The target is a transcriptional antiterminator from Gammaproteobacteria, possibly a single domain of it: MNAYQPLHCDLHDYLEIACLRGYRLRVELTDGEPFEARALTTRTAASKEEFLRFDDLREIRLDRLLAITPLDPGAPFGRVRLAGAACSIPR

The starting design is a 91-residue minibinder: SLRRRLRRRLRRALRRARRDPERARYVEAFRRKFGGLSEEELIDVIMEEFERRVRRFGPPDKVFTPEEIEQLLGWLERRAFRWMKEEVAVQ

A model of the two together, with the target as the first chain:
């Protein structure tokens, strides 16, 4: 019968784990200077836009994230590129 | 086991969803759209997706504590309901 489609983008899992563990991230932006901050939570606005909130009170809309890299030892992933390839089905 | 506990948690979440008229409507619409999934088949789909997503980070018992796995399932529950709602709202 119909194959079930995966959720839109597996890349949200990296953000959720970062928030769960409270990782300090090096954040690269598509349209700005990189910065370091500790991930707190994601938030979905009424417009359906999603944001990543950091401990320094920044909120970054997810489409502005070029890449994240956890800086804490033992993180189960390294640098993850979020923009440009985020919602493509891998081959 | 942890898998059995997680399935039981999902079953309870779906039962609670039946009491919410809005959620009940889009859950039932989703089940019909994908061939008339039984509740257990829907749980199977969600569990397979959860296991696939968590395995990307390594063996779950080495990467996550049981408490962390419970939080990840809670996030998956919310994303699964959002996914179902969005899928049936496609116009």

The site is largely helical. Target D10, D13 and E16 form an acidic stretch leading to hydrophobic I17 and L20 and basic R21, with Y14, P76 and F77 alongside. The binder meets it mainly with helices 3 and 4 and the loop between them. All structures and binding outcomes here are computational estimates, and none has been measured.

## Design 1

How does R52H/W75Y/R82L compare with the starting design?

Prediction: It ranks lower. Originally, binder R52 and R82 form salt bridges with target D10 and E50, while binder W75 lies against target E16 and L20. The variant cannot be placed reliably, but losing two positive charges and shrinking a ring plausibly weakens these contacts.

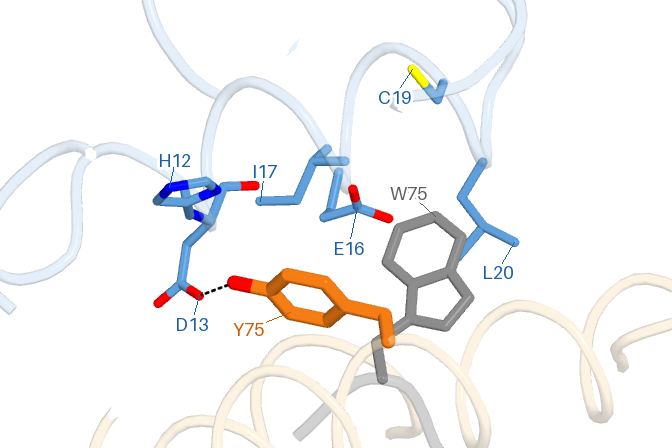
W75Y, with the old side chain gray, the new one orange, and target residues including E16 and L20 blue. Only one of the repeated predictions is pictured each time, with dashes for its possible hydrogen bonds; the text counts only contacts that most of the models share.

## Design 2

What does E49F/F57Y, in helix 3, do?

Prediction: Predicted affinity falls. Removing binder E49 should ease repulsion from target D10, but tyrosine adds a hydroxyl where binder F57 nestles among target D13, Y14, I17, P76 and F77. Burying that polar group may be costly, though no dependable pose supports the idea.

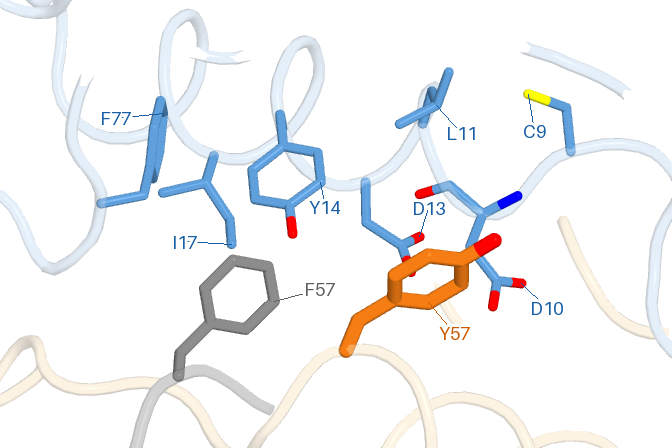
F57Y laid onto the earlier pose, near target D13, Y14, I17 and F77.

## Design 3

Where does V63M/L72V rank?

Prediction: Far higher, and it becomes the running best. Binder loop residue 63 keeps its backbone hydrogen bond to target R21 but leaves P76. In helix 4, V72 rests against target L20, which leucine only grazed. The pose shifts, bringing binder F64 onto target L20 and binder W75 onto target D13 at the cost of two salt bridges. This repacking may explain the gain.

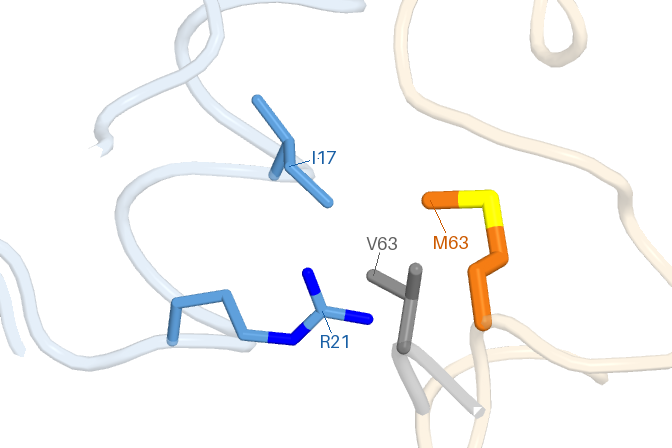
V63M near target I17 and R21, with the old binder laid onto the new pose.

## Design 4

What follows from adding G58L/Q71K to design 3?

Prediction: The pair is predicted to be strongly deleterious. Loop residue 58, previously without a stable contact, only brushes target L20, while K71 in helix 4 gives up most of glutamine's packing there. Binder R56 and F57 also lose contacts with target Y14 and F77, suggesting a wider disturbance.

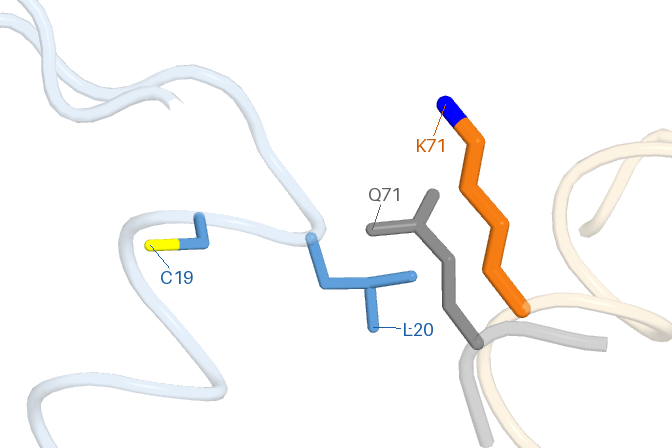
Q71K beside target C19 and L20.

## Design 5

And with a different loop substitution, K62F/Q71K?

Prediction: This ranks far below design 3. There, binder K62 has no lasting contact and binder Q71 leans on target L20. The variant's placement is uncertain, but two large drops sharing Q71K cast suspicion on a charge beside that leucine.

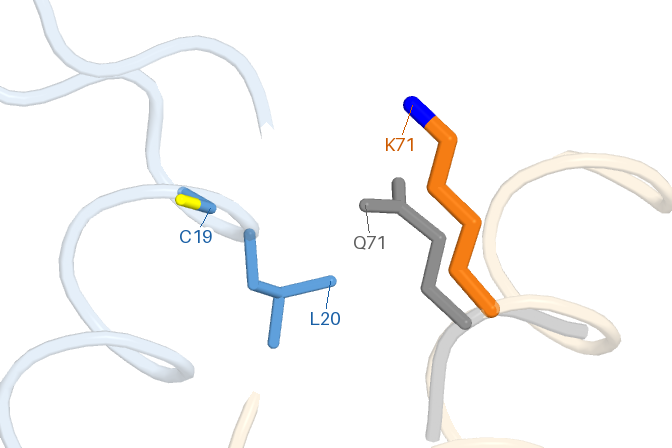
Q71K with target C19 and L20.

## Design 6

How does G58L/V90A fare?

Prediction: It is predicted to diminish binding. Binder position 90 stays clear of the target with either side chain. Binder L58 again skims target L20, and contacts with target Y14, F77 and R21 disappear, so replacing the flexible glycine may strain this version of the loop.

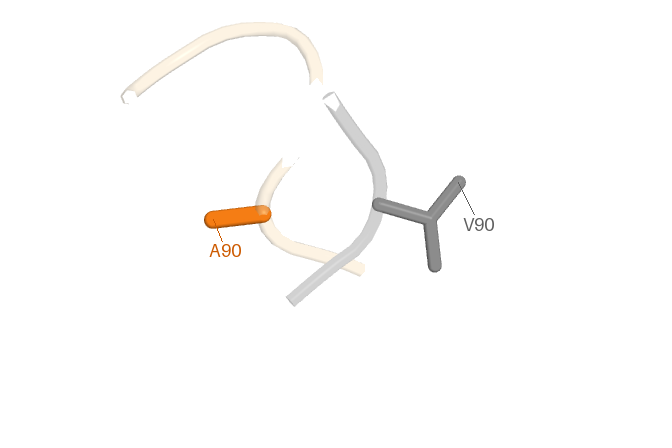
V90A, with no target residue close enough to draw.

## Design 7

What is the effect of F57Y/R78W/E86T?

Prediction: Predicted affinity falls sharply. Besides altering the well-packed binder F57, the set removes two helix 4 side chains: R78, which pairs with target E16, and E86, which touches target H8 and hydrogen-bonds to the C9 backbone. Without a trustworthy pose, any of the three could be responsible.

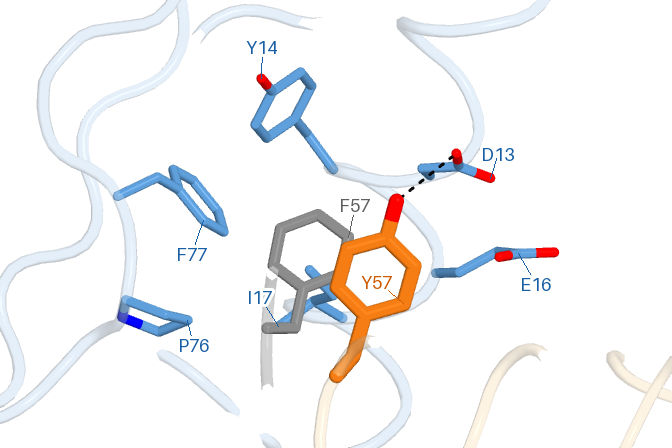
F57Y among target Y14, I17, P76 and F77.

## Design 8

How does helix 4 respond to V72M/R79Y/E86Y?

Prediction: The design ranks lower. Binder M72 loses touch with target L20. Binder Y79 trades arginine's salt bridges to target D10 and D13 for hydrogen bonds and packing with H12 and E16, and binder Y86 leaves target H8 and C9 for C87. The new contacts apparently fail to repay the losses.

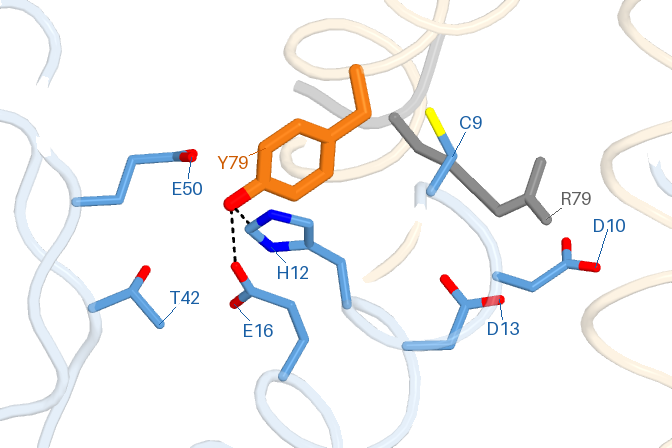
R79Y near target D10, H12, D13 and E16.

## Design 9

What happens with M63V/V72L/R79F?

Prediction: Predicted affinity rises, making this the running best. Two substitutions restore starting residues, so R79F alone separates it from the lower-ranked start. Binder F79 gives up two salt bridges but stays against target C9, a plausible partner for a nonpolar ring. Binder L72 keeps contact with target L20, and binder R53 regains a salt bridge to target D13. Target R21 now hydrogen-bonds to the binder backbone at 57 and 58 instead of 63.

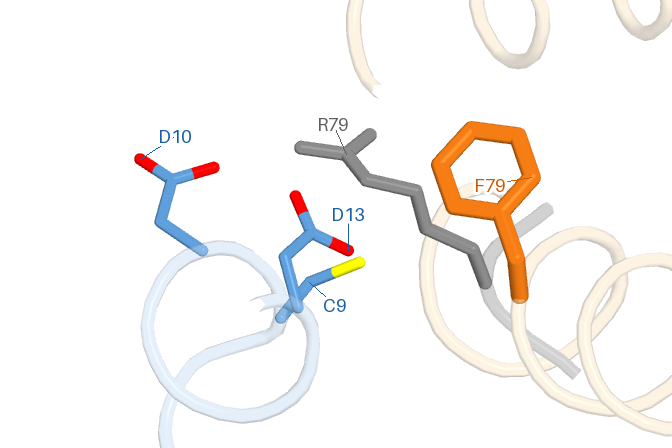
R79F beside target C9, D10 and D13.

## Design 10

Does R5A/Q71L/E86K change the standing of design 9?

Prediction: The set is predicted to be neutral and is not kept. Position 5, in helix 1, lies outside the interface. Binder L71 still covers target L20 without glutamine's hydrogen bond to T41. Binder K86 exchanges a hydrogen bond to the target C9 backbone for a salt bridge with D10, perhaps an even trade.

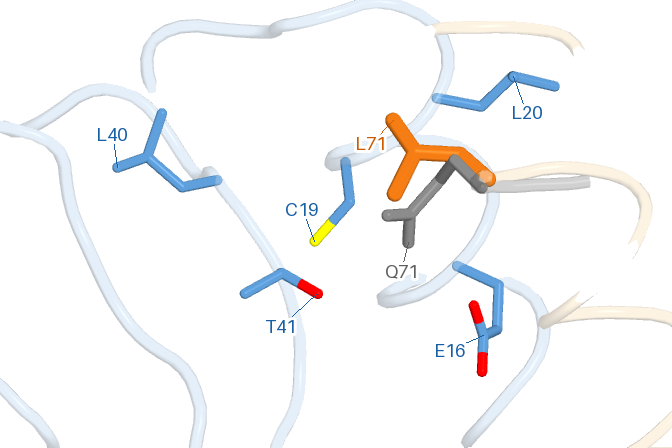
Q71L near target C19, L20 and T41.

## Design 11

Where does F57L/Q71K/W83K place?

Prediction: It ranks lower. Binder L57 reaches target D13 and Y14 but no longer I17, P76 or F77, suggesting that leucine is too small. Binder K71 retains target L20 and bonds to the C19 backbone, while binder residue 83 hardly meets target C9 in either form.

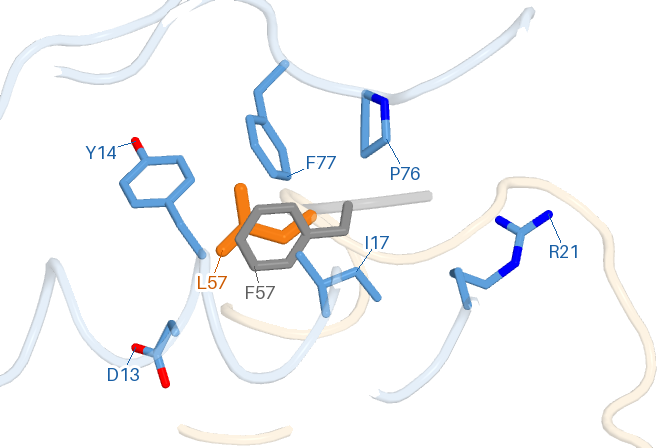
F57L among target D13, Y14, I17, P76 and F77.

## Design 12

What comes of R53Q/F79Y/E86G?

Prediction: Binding is predicted to diminish greatly. In helix 3, glutamine cannot reproduce the salt bridges from R53 to target D10 and D13. The other substitutions alter two binder residues resting on target C9. No reliable complex emerges, so the cause remains open.

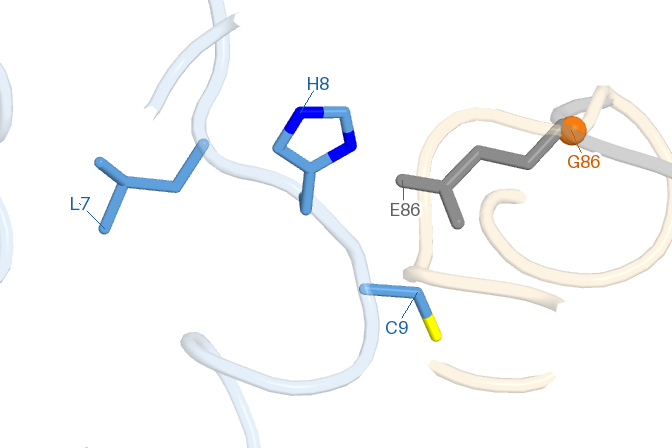
E86G laid onto the earlier pose, near target L7, H8 and C9.

## Design 13

What about R53H/E86I?

Prediction: It ranks far lower, with no settled pose. Mostly uncharged histidine is a poor match for target D10 and D13, and isoleucine's side chain cannot hydrogen-bond to the target C9 backbone. Since design 10 tolerates replacing binder E86, losing the arginine is the likelier cause.

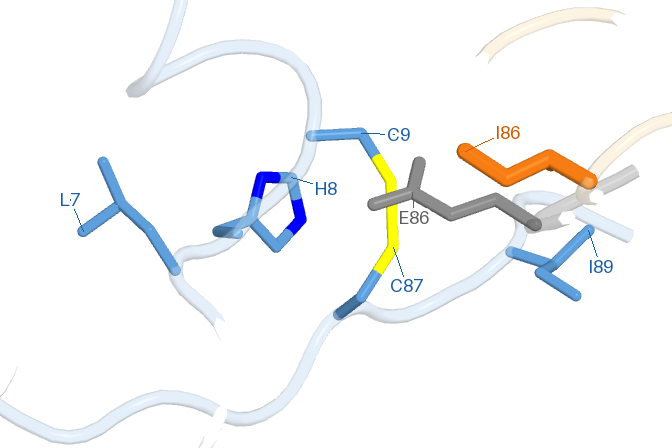
E86I near target H8, C9 and C87.

## Design 14

How does P60Q/W75R/R82Q compare with the running best?

Prediction: It is predicted to be strongly deleterious. Binder P60 only grazes target R21, but binder W75 spans target D13, E16, I17 and L20, and binder R82 engages target C9, H12 and E50. The new arrangement is unresolved, though losing the broad ring or that salt bridge could plausibly unseat helix 4.

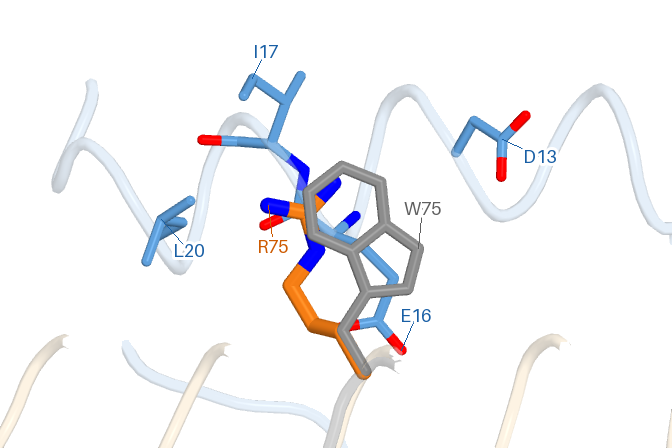
W75R laid onto the earlier pose, with target D13, E16, I17 and L20.

## Design 15

What does R53Q/Q71H/R82V do?

Prediction: Predicted affinity falls steeply. The binder loses arginines paired with target D10, D13 and E50, along with the glutamine beside target L20 and T41. The new contacts cannot be assigned, but less positive charge probably suits this acidic surface poorly.

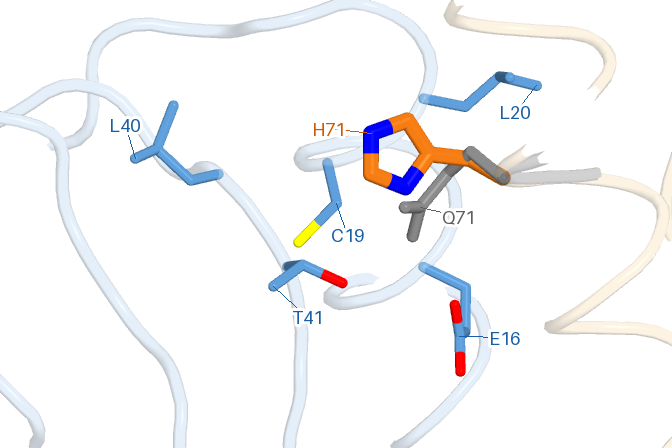
Q71H laid onto the earlier pose, near target L20 and T41.

## Design 16

How does the loop pair G58L/K62F fare on design 9?

Prediction: It is predicted to boost binding and becomes the running best. Binder L58 trades glycine's backbone bond to target R21 for packing against I17. Binder F62 lies against target R21, where lysine made no lasting contact, and binder E68 regains its salt bridge to that arginine. Added nonpolar contact may explain the gain. Both substitutions appear in lower-ranked designs earlier, so their value probably depends on the accompanying residues.

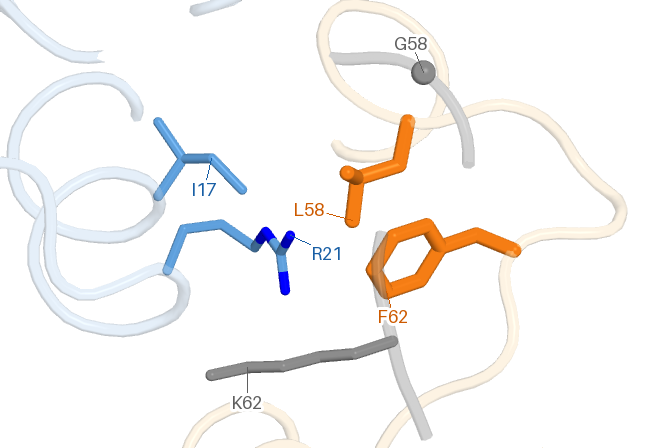
G58L/K62F with target I17 and R21.

## Design 17

What results from adding R56I/R78Y to design 16?

Prediction: The variant ranks far lower. Binder I56 loses arginine's hydrogen bond to target Y14 and finds no replacement. Binder Y78 touches target H12 but forfeits the salt bridge to E16. Again, removing arginines near the acidic stretch appears costly, although neither is tested alone.

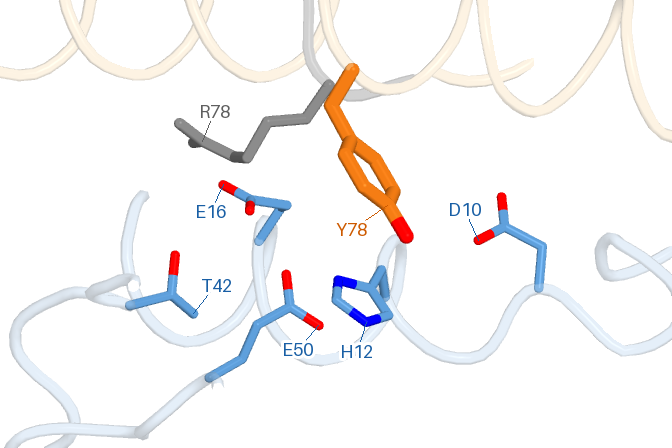
R78Y near target H12, E16 and E50.

## Design 18

Where does F64Y/E86F stand?

Prediction: It ranks about level with design 16, which remains the running best. In the loop, Y64 loosens phenylalanine's contact with target L20. Binder F86 loses the hydrogen bond to target C9 but lies against C9 and C87, which may compensate.

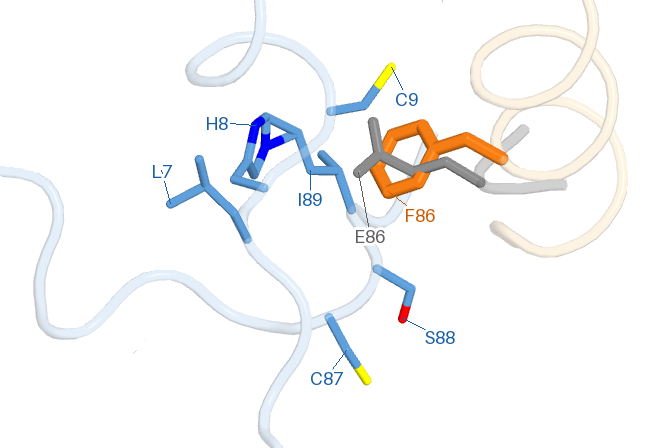
E86F near target H8, C9 and C87.

## Design 19

What is the effect of Q71M/E86F?

Prediction: Predicted affinity is essentially unchanged, and the pair is not kept. Binder M71 holds target L20 and adds C19, while binder F86 keeps target H8 and C9 without glutamate's hydrogen bond. Packing seems sufficient at both positions.

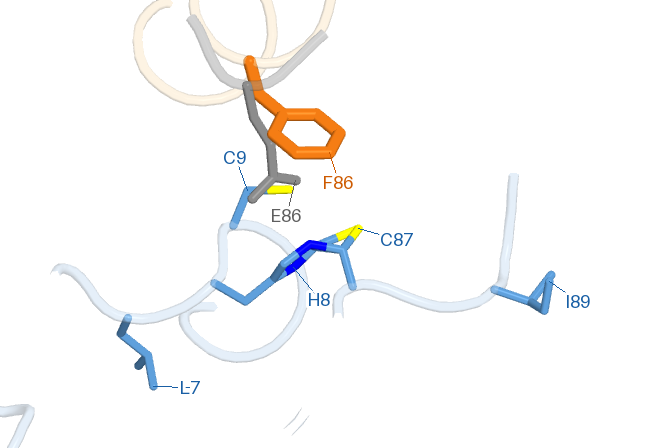
E86F beside target L7, H8 and C9.

## What the target wants

The overall best is design 16, which differs from the start by G58L/K62F/R79F and ranks far above it, with a confidently predicted interface: SLRRRLRRRLRRALRRARRDPERARYVEAFRRKFGGLSEEELIDVIMEEFERRVRRFLPPDFVFTPEEIEQLLGWLERFAFRWMKEEVAVQ

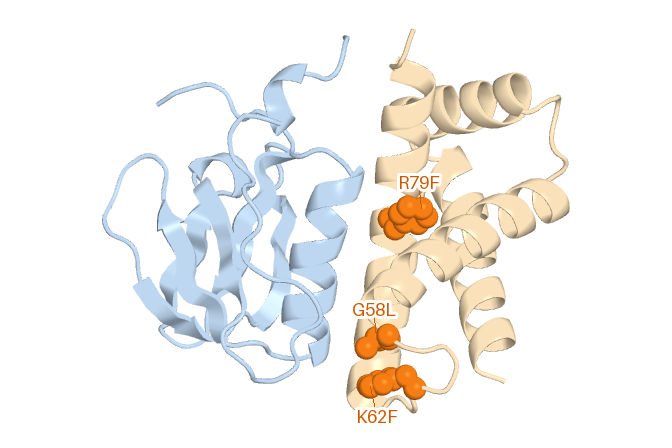
The final complex, with the target pale blue, the binder pale orange and the G58L/K62F/R79F side chains as orange spheres.

The predictions favor arginines facing the acidic stretch: binder R53 for target D10 and D13, binder R78 and R82 for target E16 and E50, and binder R56 hydrogen-bonded to nearby target Y14. They also favor large aromatic side chains at the center, with binder F57 among target Y14, I17, P76 and F77, and binder W75 across the target helix from D13 to L20.

Around these, the preferred contacts are mostly nonpolar: binder F79 on target C9, binder F64 and L72 on target L20, and the binder pair L58 and F62 on target I17 and R21. Binder positions 71 and 86 are more permissive, accepting glutamine, leucine or methionine at 71 and glutamate, lysine or phenylalanine at 86.

The predictions discourage removing those four arginines, replacing binder F57 or W75, or putting lysine at 71. Every design that does so ranks lower, though each carries other substitutions that may share the blame.